The target is thymidylate kinase from Actinomycetes.

Target sequence: MRGCVLTGVWGAGKTSIYQRLAAQLIAQGCQSLITLPQAATLTTHTYAPGTPAKHAATIHSWLNNLTEFLEDLDHRFTSSSLPHHRFAGAWTPTCLLEGLGFDVPVYRLPLPRQSLIGIEHRLAAIRLRLVMLRVPTQQIFVRCIESTRVHRGPKWAAYVDSFGLNDAARTRYVEHAQDRLLRWAKTSPLPLHVLEVDTDDWDDHARALSDLITTPSQATRHQRHPTAPTPATDAHSPRASTGP

Starting nanobody binder, numbered sequentially along its chain: EVQLVESGGGLVQPGGSLRLSCAASRFLSNFLLLYWVRQAPGKGLEWVSEISGSGGETKYPDSVKGRFTISRDNAKNTLYLQMNSLRPEDTAVYYCAAKLRLVDITRGQEDFTYRGQGTLVTVSS

Predicted structure:
Amino acid sequence: MRGCVLTGVWGAGKTSIYQRLAAQLIAQGCQSLITLPQAATLTTHTYAPGTPAKHAATIHSWLNNLTEFLEDLDHRFTSSSLPHHRFAGAWTPTCLLEGLGFDVPVYRLPLPRQSLIGIEHRLAAIRLRLVMLRVPTQQIFVRCIESTRVHRGPKWAAYVDSFGLNDAARTRYVEHAQDRLLRWAKTSPLPLHVLEVDTDDWDDHARALSDLITTPSQATRHQRHPTAPTPATDAHSPRASTGP
Amino acid sequence: EVQLVESGGGLVQPGGSLRLSCAASRFLSNFLLLYWVRQAPGKGLEWVSEISGSGGETKYPDSVKGRFTISRDNAKNTLYLQMNSLRPEDTAVYYCAAKLRLVDITRGQEDFTYRGQGTLVTVSS
């Protein structure tokens, strides 16, 4: 299959890009589209009073069930004649998934990094990519704090205000969350792409991702190219989605 | 892989005009910013024009404002710099540059910014 996990800090523009990306894929003739926004993944919610261990178990169970479904869907498609059909481009299963296990470093969820690596390997094996939205440091206050306070409900405004005693502290809190997310994402077996959200040209941002997703990906491309030490190397550089 | 290839440099007389071209290996909308920089002999890089990847906004420093015009042709994936009323102090190597919208970290692409090989402009009588 094809698609991405879309991740970023609060106010990075995930919803703006997600909605436009889905619309552009449909306009290009995609007929097999699965979209799970962050609200549908529910990784940040606790359904009952419980321990961090119970919350972690709930997230693991959900991620495993979703991954099994996507693996079964991919296998049914790849084992059929449909990949060789003249309409294969329209019928290829395409997934847009928001957050998932990458909510852990953003929301400080009670899961160790190591517990998610297996899920991420399975998602990489079905040719999903990781796309991280990056907010420039000078825009973090306006995009992540002020915009959330103005344009989201009172619950989200109160949540963002809890990041610190003043807006400078809240801005640093979000900056640190973005740095944690990037470090976390760099250790993933998913092919990592970073989108710089420097401008409000959301349609062009979404088109860059649409072009990325619809470009054929090879399984060896989701492996990090090992940087060889000077005396010994495992220096293989696979190709990513580099053609138009 | 981002490739930027400049052309159109040469020798011109003071008061003359020249148009530089920059062919990009990607759609221009894949860039956040496209711009021209120059390096005079023995000097550092100087910014001389900028256009947004969407094409709506242009910027110029006072040293070239009113004489230089940045433009783009999306169908040809080409950036232009029209230079008019050229002066001897405009003599430099001119580079096309771009800031990417999207980078492939897994392939070791960590820089958002790319620059071409440059084209020499000499303004001399």

All structures and binding effects here are predictions, not measurements, and may be mistaken.

## Variant 1

What happens when the binder takes two replacements, R to Y at position 101 and F to M at position 112?

Prediction: Predicted binding is far weaker, so the starting design remains the template. Binder R101 had a salt bridge to target D201 and a hydrogen bond to H205, while binder F112 lay against target V194 and E196. The variant cannot be placed reliably, and neither replacement can be blamed alone.

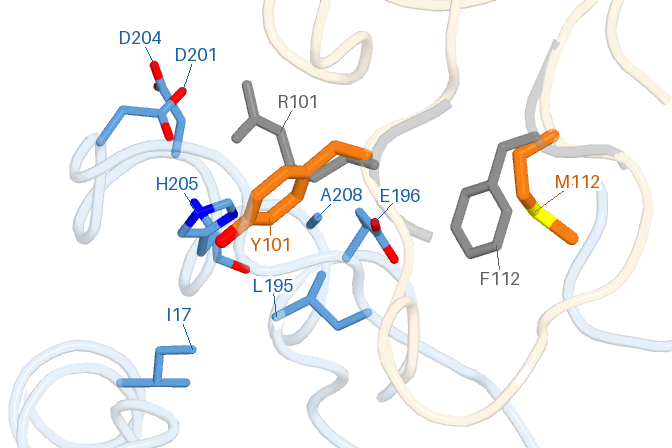
Replacements at 101 and 112, overlaid on the earlier pose, with old side chains gray, new ones orange and target residues, including D201 and H205, blue. The close-ups each come from a single predicted structure, whose polar contacts are dashed; some don't hold up in repeat predictions, and the text doesn't count them.

## Variant 2

How does D to N at position 104 fare?

Prediction: Expected binding hardly changes, and the template stays. Both side chains, similar in shape, rest against target H193.

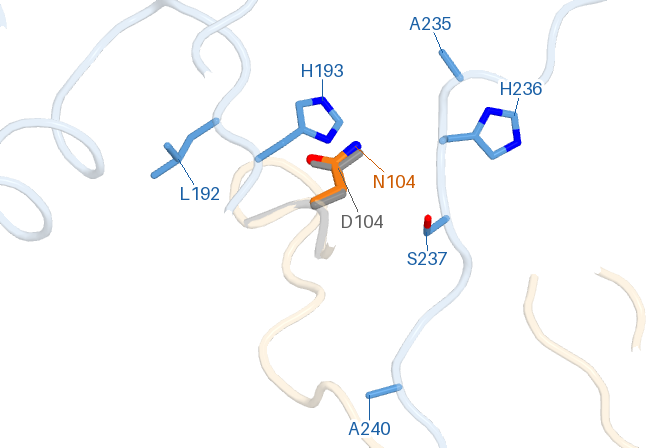
D to N at position 104, beside target L192 and H193.

## Variant 3

What follows from V to Y at position 103 with T to V at position 113?

Prediction: This is a far better predicted binder and becomes the template. In a different pose, binder Y103 keeps the backbone hydrogen bond to target V194 and reaches E196, adding packing and a hydrogen bond. Binder V113 grazes target A228 and P229, where threonine had no lasting contact. Either replacement could contribute.

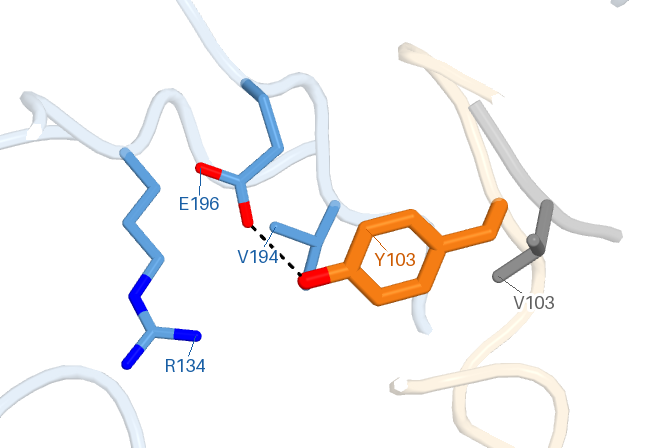
V to Y at position 103, near target V194 and E196, with the old binder overlaid on the new pose.

## Variant 4

On this template, what does D to N at position 104 do?

Prediction: Predicted binding is about level, so D stays. Contact with target H193 persists. Binder T106 trades packing against target L192 for hydrogen bonds to its backbone, without evident benefit.

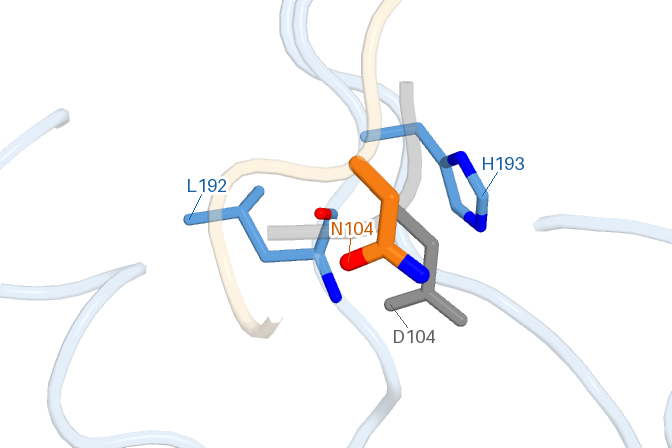
D to N at position 104, with target L192 and H193.

## Variant 5

How does V to I at position 113 compare?

Prediction: No clear gain or loss is expected, and the template keeps V. The larger isoleucine settles against target A228, which valine only brushed, but that contact seems to matter little.

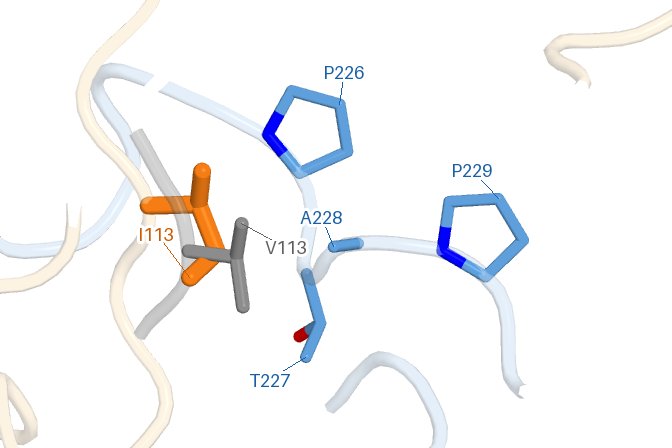
V to I at position 113, near target A228 and P229.

## Variant 6

What comes of E to D at position 50 with K to L at position 99?

Prediction: The pair brings a large predicted loss and is dropped. Binder E50 had a salt bridge with target R239; the shorter aspartate lies against target P231 instead. Binder position 99 loses its charge and a faint contact with target A240. The broken bridge may matter, but the two effects cannot be separated.

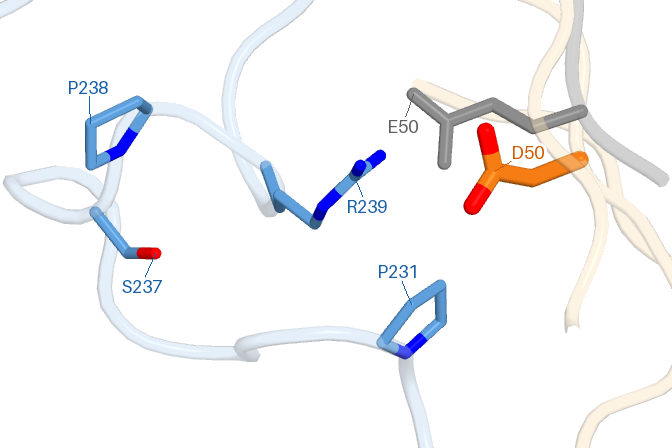
E to D at position 50, with target P231 and R239.

## Variant 7

What is the effect of A to L at position 97?

Prediction: The variant is a comparable predicted binder and is not kept. Leucine reaches target A228, whereas alanine had no stable contact. Again, packing there brings no apparent advantage.

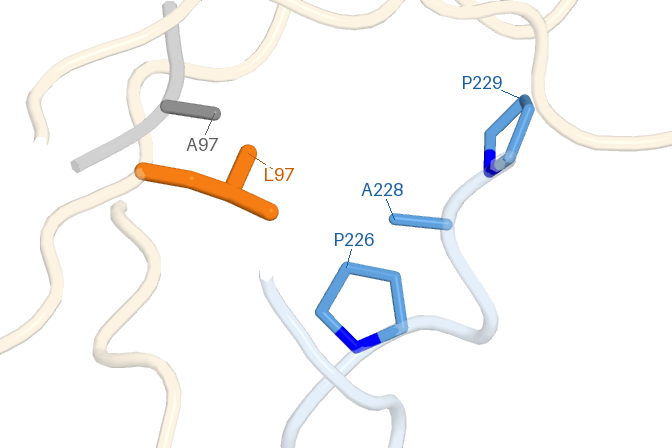
A to L at position 97, near target P226, A228 and P229.

## Variant 8

How does I to V at position 105 turn out?

Prediction: Predicted binding is stronger, making this the template. Both residues nestle against target K186, L192 and V194 and hydrogen-bond to the L192 backbone. The pose shifts, and binder T106 regains its hydrogen bonds to that backbone. Those also appeared in variant 4 without benefit, so the smaller valine may simply fit better.

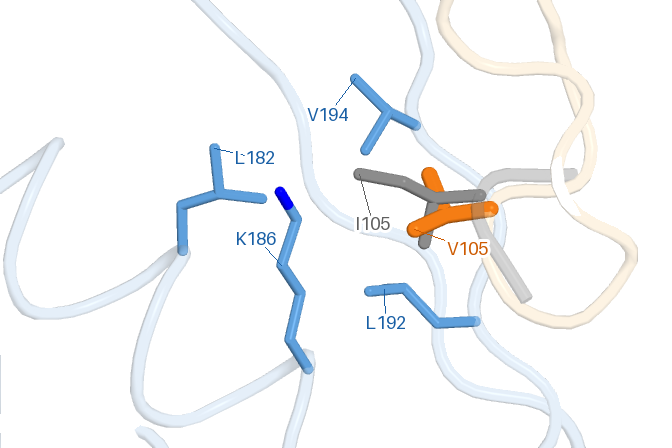
I to V at position 105, among target L182, K186, L192 and V194.

## Variant 9

What about D to A at position 104?

Prediction: The replacement is expected to hurt and is discarded. Alanine still touches target H193, but binder T106 loses its hydrogen bonds to target L192. Since asparagine is tolerated, size or polarity probably matters more here than charge.

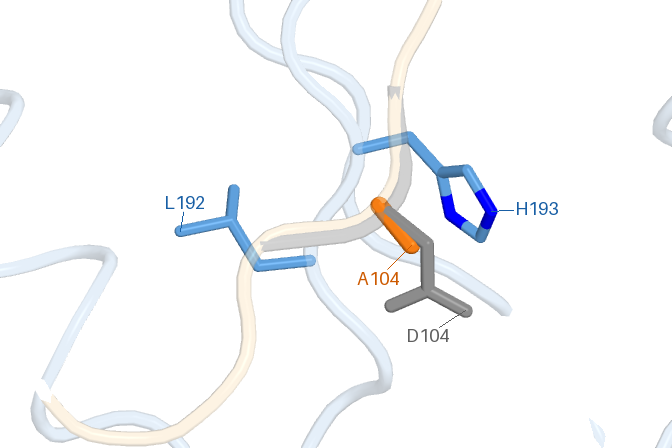
D to A at position 104, beside target L192 and H193.

## Variant 10

What does F to K at position 112 bring?

Prediction: It brings a predicted gain and joins the template. Phenylalanine lay against target R224, while lysine has no persistent partner. The contacts do not explain the gain, though lysine may suit an exposed position in the shifted pose.

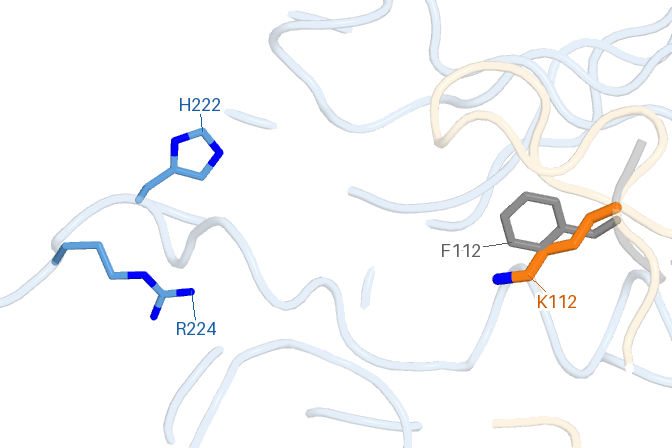
F to K at position 112, near target H222 and R224.

## Variant 11

How does the design respond to K to R at position 99?

Prediction: It is a poorer predicted binder, so K stays. Lysine had no lasting contact in the template. Arginine forms salt bridges with target E196 and D198 but also approaches the positive R134, and repulsion or the shifted pose may outweigh those bridges.

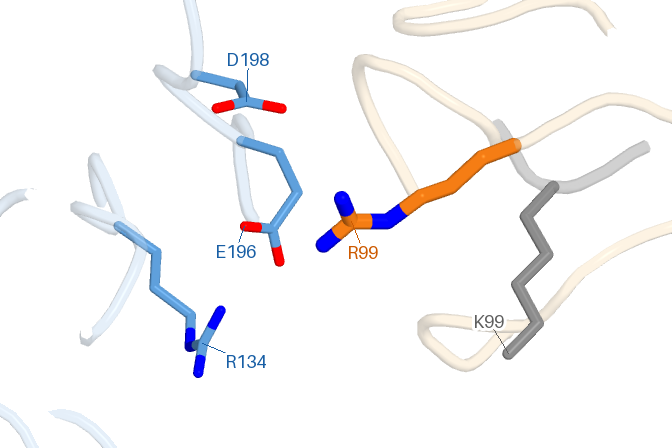
K to R at position 99, with target R134, E196 and D198.

## Variant 12

What results from R to V at position 101?

Prediction: A large predicted loss leaves the template unchanged. Arginine lay along target L195 and E196, hydrogen-bonded backbone to backbone with E196 and formed a salt bridge with D198. With valine, no dependable pose emerges, suggesting that this position needs arginine's reach and charge.

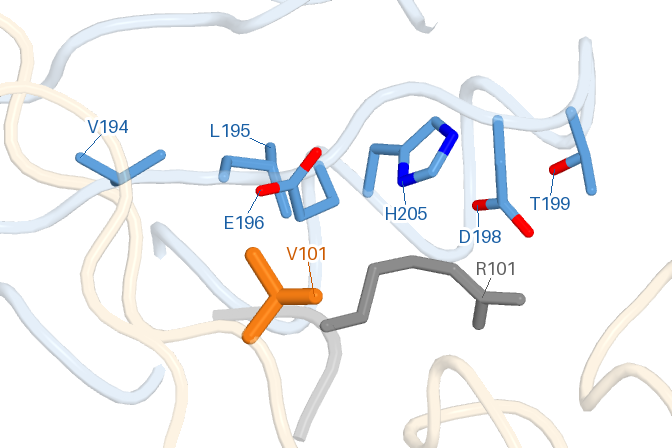
R to V at position 101, overlaid on the earlier pose near target L195, E196 and D198.

## Variant 13

With binder V105 and K112 in place, how does D to N at position 104 fare?

Prediction: Predicted binding is essentially unchanged, and D is retained. Asparagine keeps the packing against target H193 and adds a hydrogen bond to it, apparently of little net value.

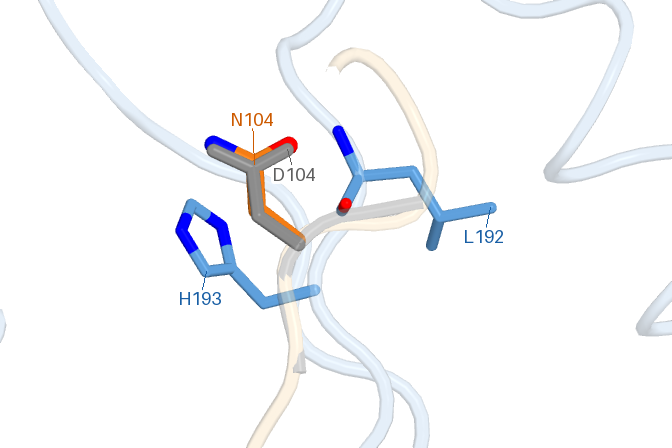
D to N at position 104, next to target L192 and H193.

## Variant 14

What happens with R to L at position 107?

Prediction: This is expected neither to help nor to hurt, and the template stands. Neither side chain holds a contact with the target, which probably explains the tolerance.

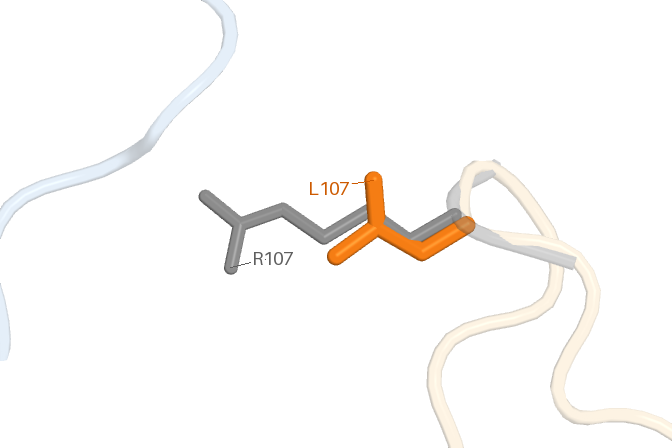
R to L at position 107, with no target residue close enough to draw.

## Variant 15

Where does S to R at position 29 lead?

Prediction: Predicted binding stays much the same, so S remains. Serine skimmed target D204. Arginine presses against it but also nears the positive target R207, and the two effects may cancel.

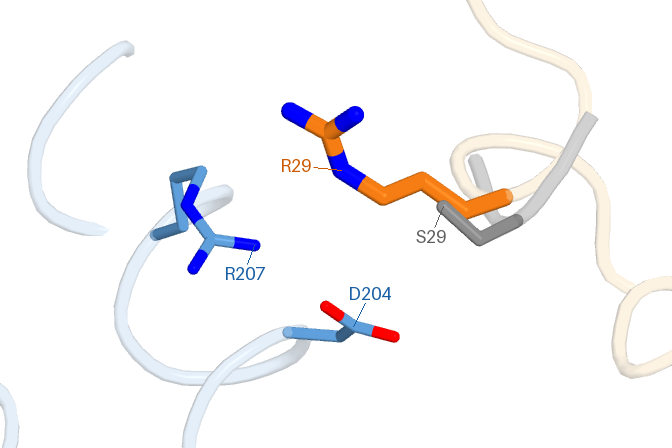
S to R at position 29, with target D204 and R207.

## Variant 16

How does Y to H at position 103 compare?

Prediction: Predicted binding is weaker, and the template keeps Y. Histidine preserves the backbone hydrogen bond to target V194 and still touches E196, but loses tyrosine's packing on V194 and hydrogen bond to E196. Binder R101 also loses its packing against target L195 and E196. The shorter side chain probably cannot span this patch.

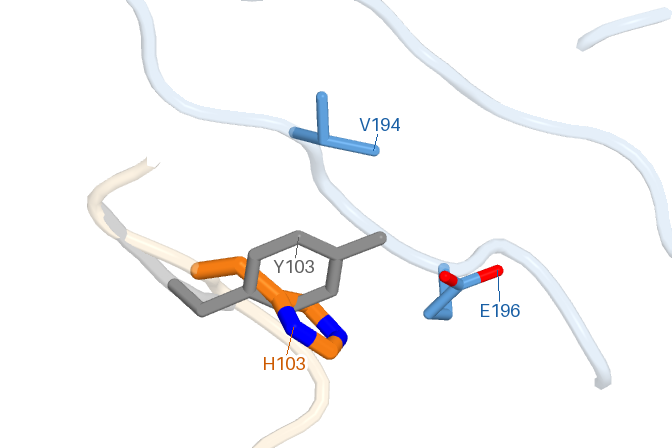
Y to H at position 103, beside target V194 and E196.

## Variant 17

What do L to D at position 100 and Y to V at position 103 do together?

Prediction: They are expected to hurt and are not carried forward. Neither residue at binder position 100 has a stable target contact. Binder V103 holds on to target V194 but lacks tyrosine's contacts with E196, and binder R101 shifts its packing from target L195 and E196 to D198. Losing tyrosine is a plausible cause, although the aspartate may contribute.

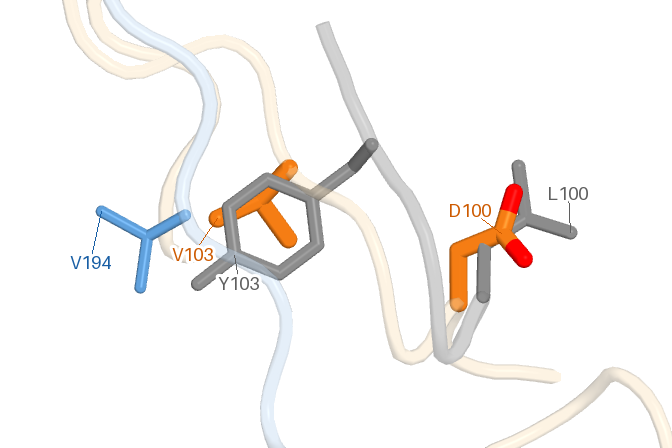
Y to V at position 103 and L to D at position 100, with target V194 and the old binder overlaid on the new pose.

## What the predictions favor

The best design is variant 10, a far better predicted binder than the start, with a confidently modelled interface. It carries V to Y at position 103, I to V at position 105, F to K at position 112 and T to V at position 113.

Final sequence: EVQLVESGGGLVQPGGSLRLSCAASRFLSNFLLLYWVRQAPGKGLEWVSEISGSGGETKYPDSVKGRFTISRDNAKNTLYLQMNSLRPEDTAVYYCAAKLRLYDVTRGQEDKVYRGQGTLVTVSS

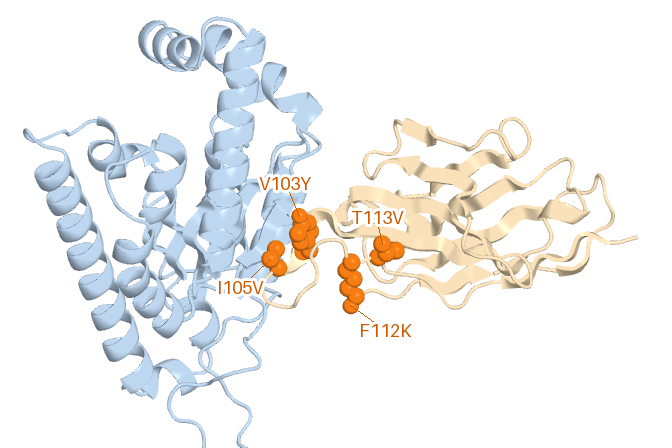
The final complex, with the target pale blue, the binder pale orange and side chains that differ from the start as orange spheres.

The predictions favor a CDR3 loop whose positions 101 to 106 run along the target strand from L192 to E196, joined to it by backbone hydrogen bonds. Position 101 suits a long, positive arginine facing target D198. Position 103 suits tyrosine, which covers target V194 and hydrogen-bonds to E196. Position 104 accepts polar D or N beside target H193, and position 105 prefers compact valine to isoleucine.

Binder L102 fills a hydrophobic patch formed by target L195, A208, L209 and L212. Binder T106 bonds to the target L192 backbone, binder L32 rests on target E196 and D198, and binder E110 pairs with target K186. Alternatives at these four positions are untested.

The predictions argue against giving up binder R101 or Y103, against alanine at 104 or arginine at 99, and against combining aspartate at 50 with leucine at 99. Extra contacts are not enough by themselves: added packing from binder positions 29, 97 and 113 leaves predicted binding about where it was.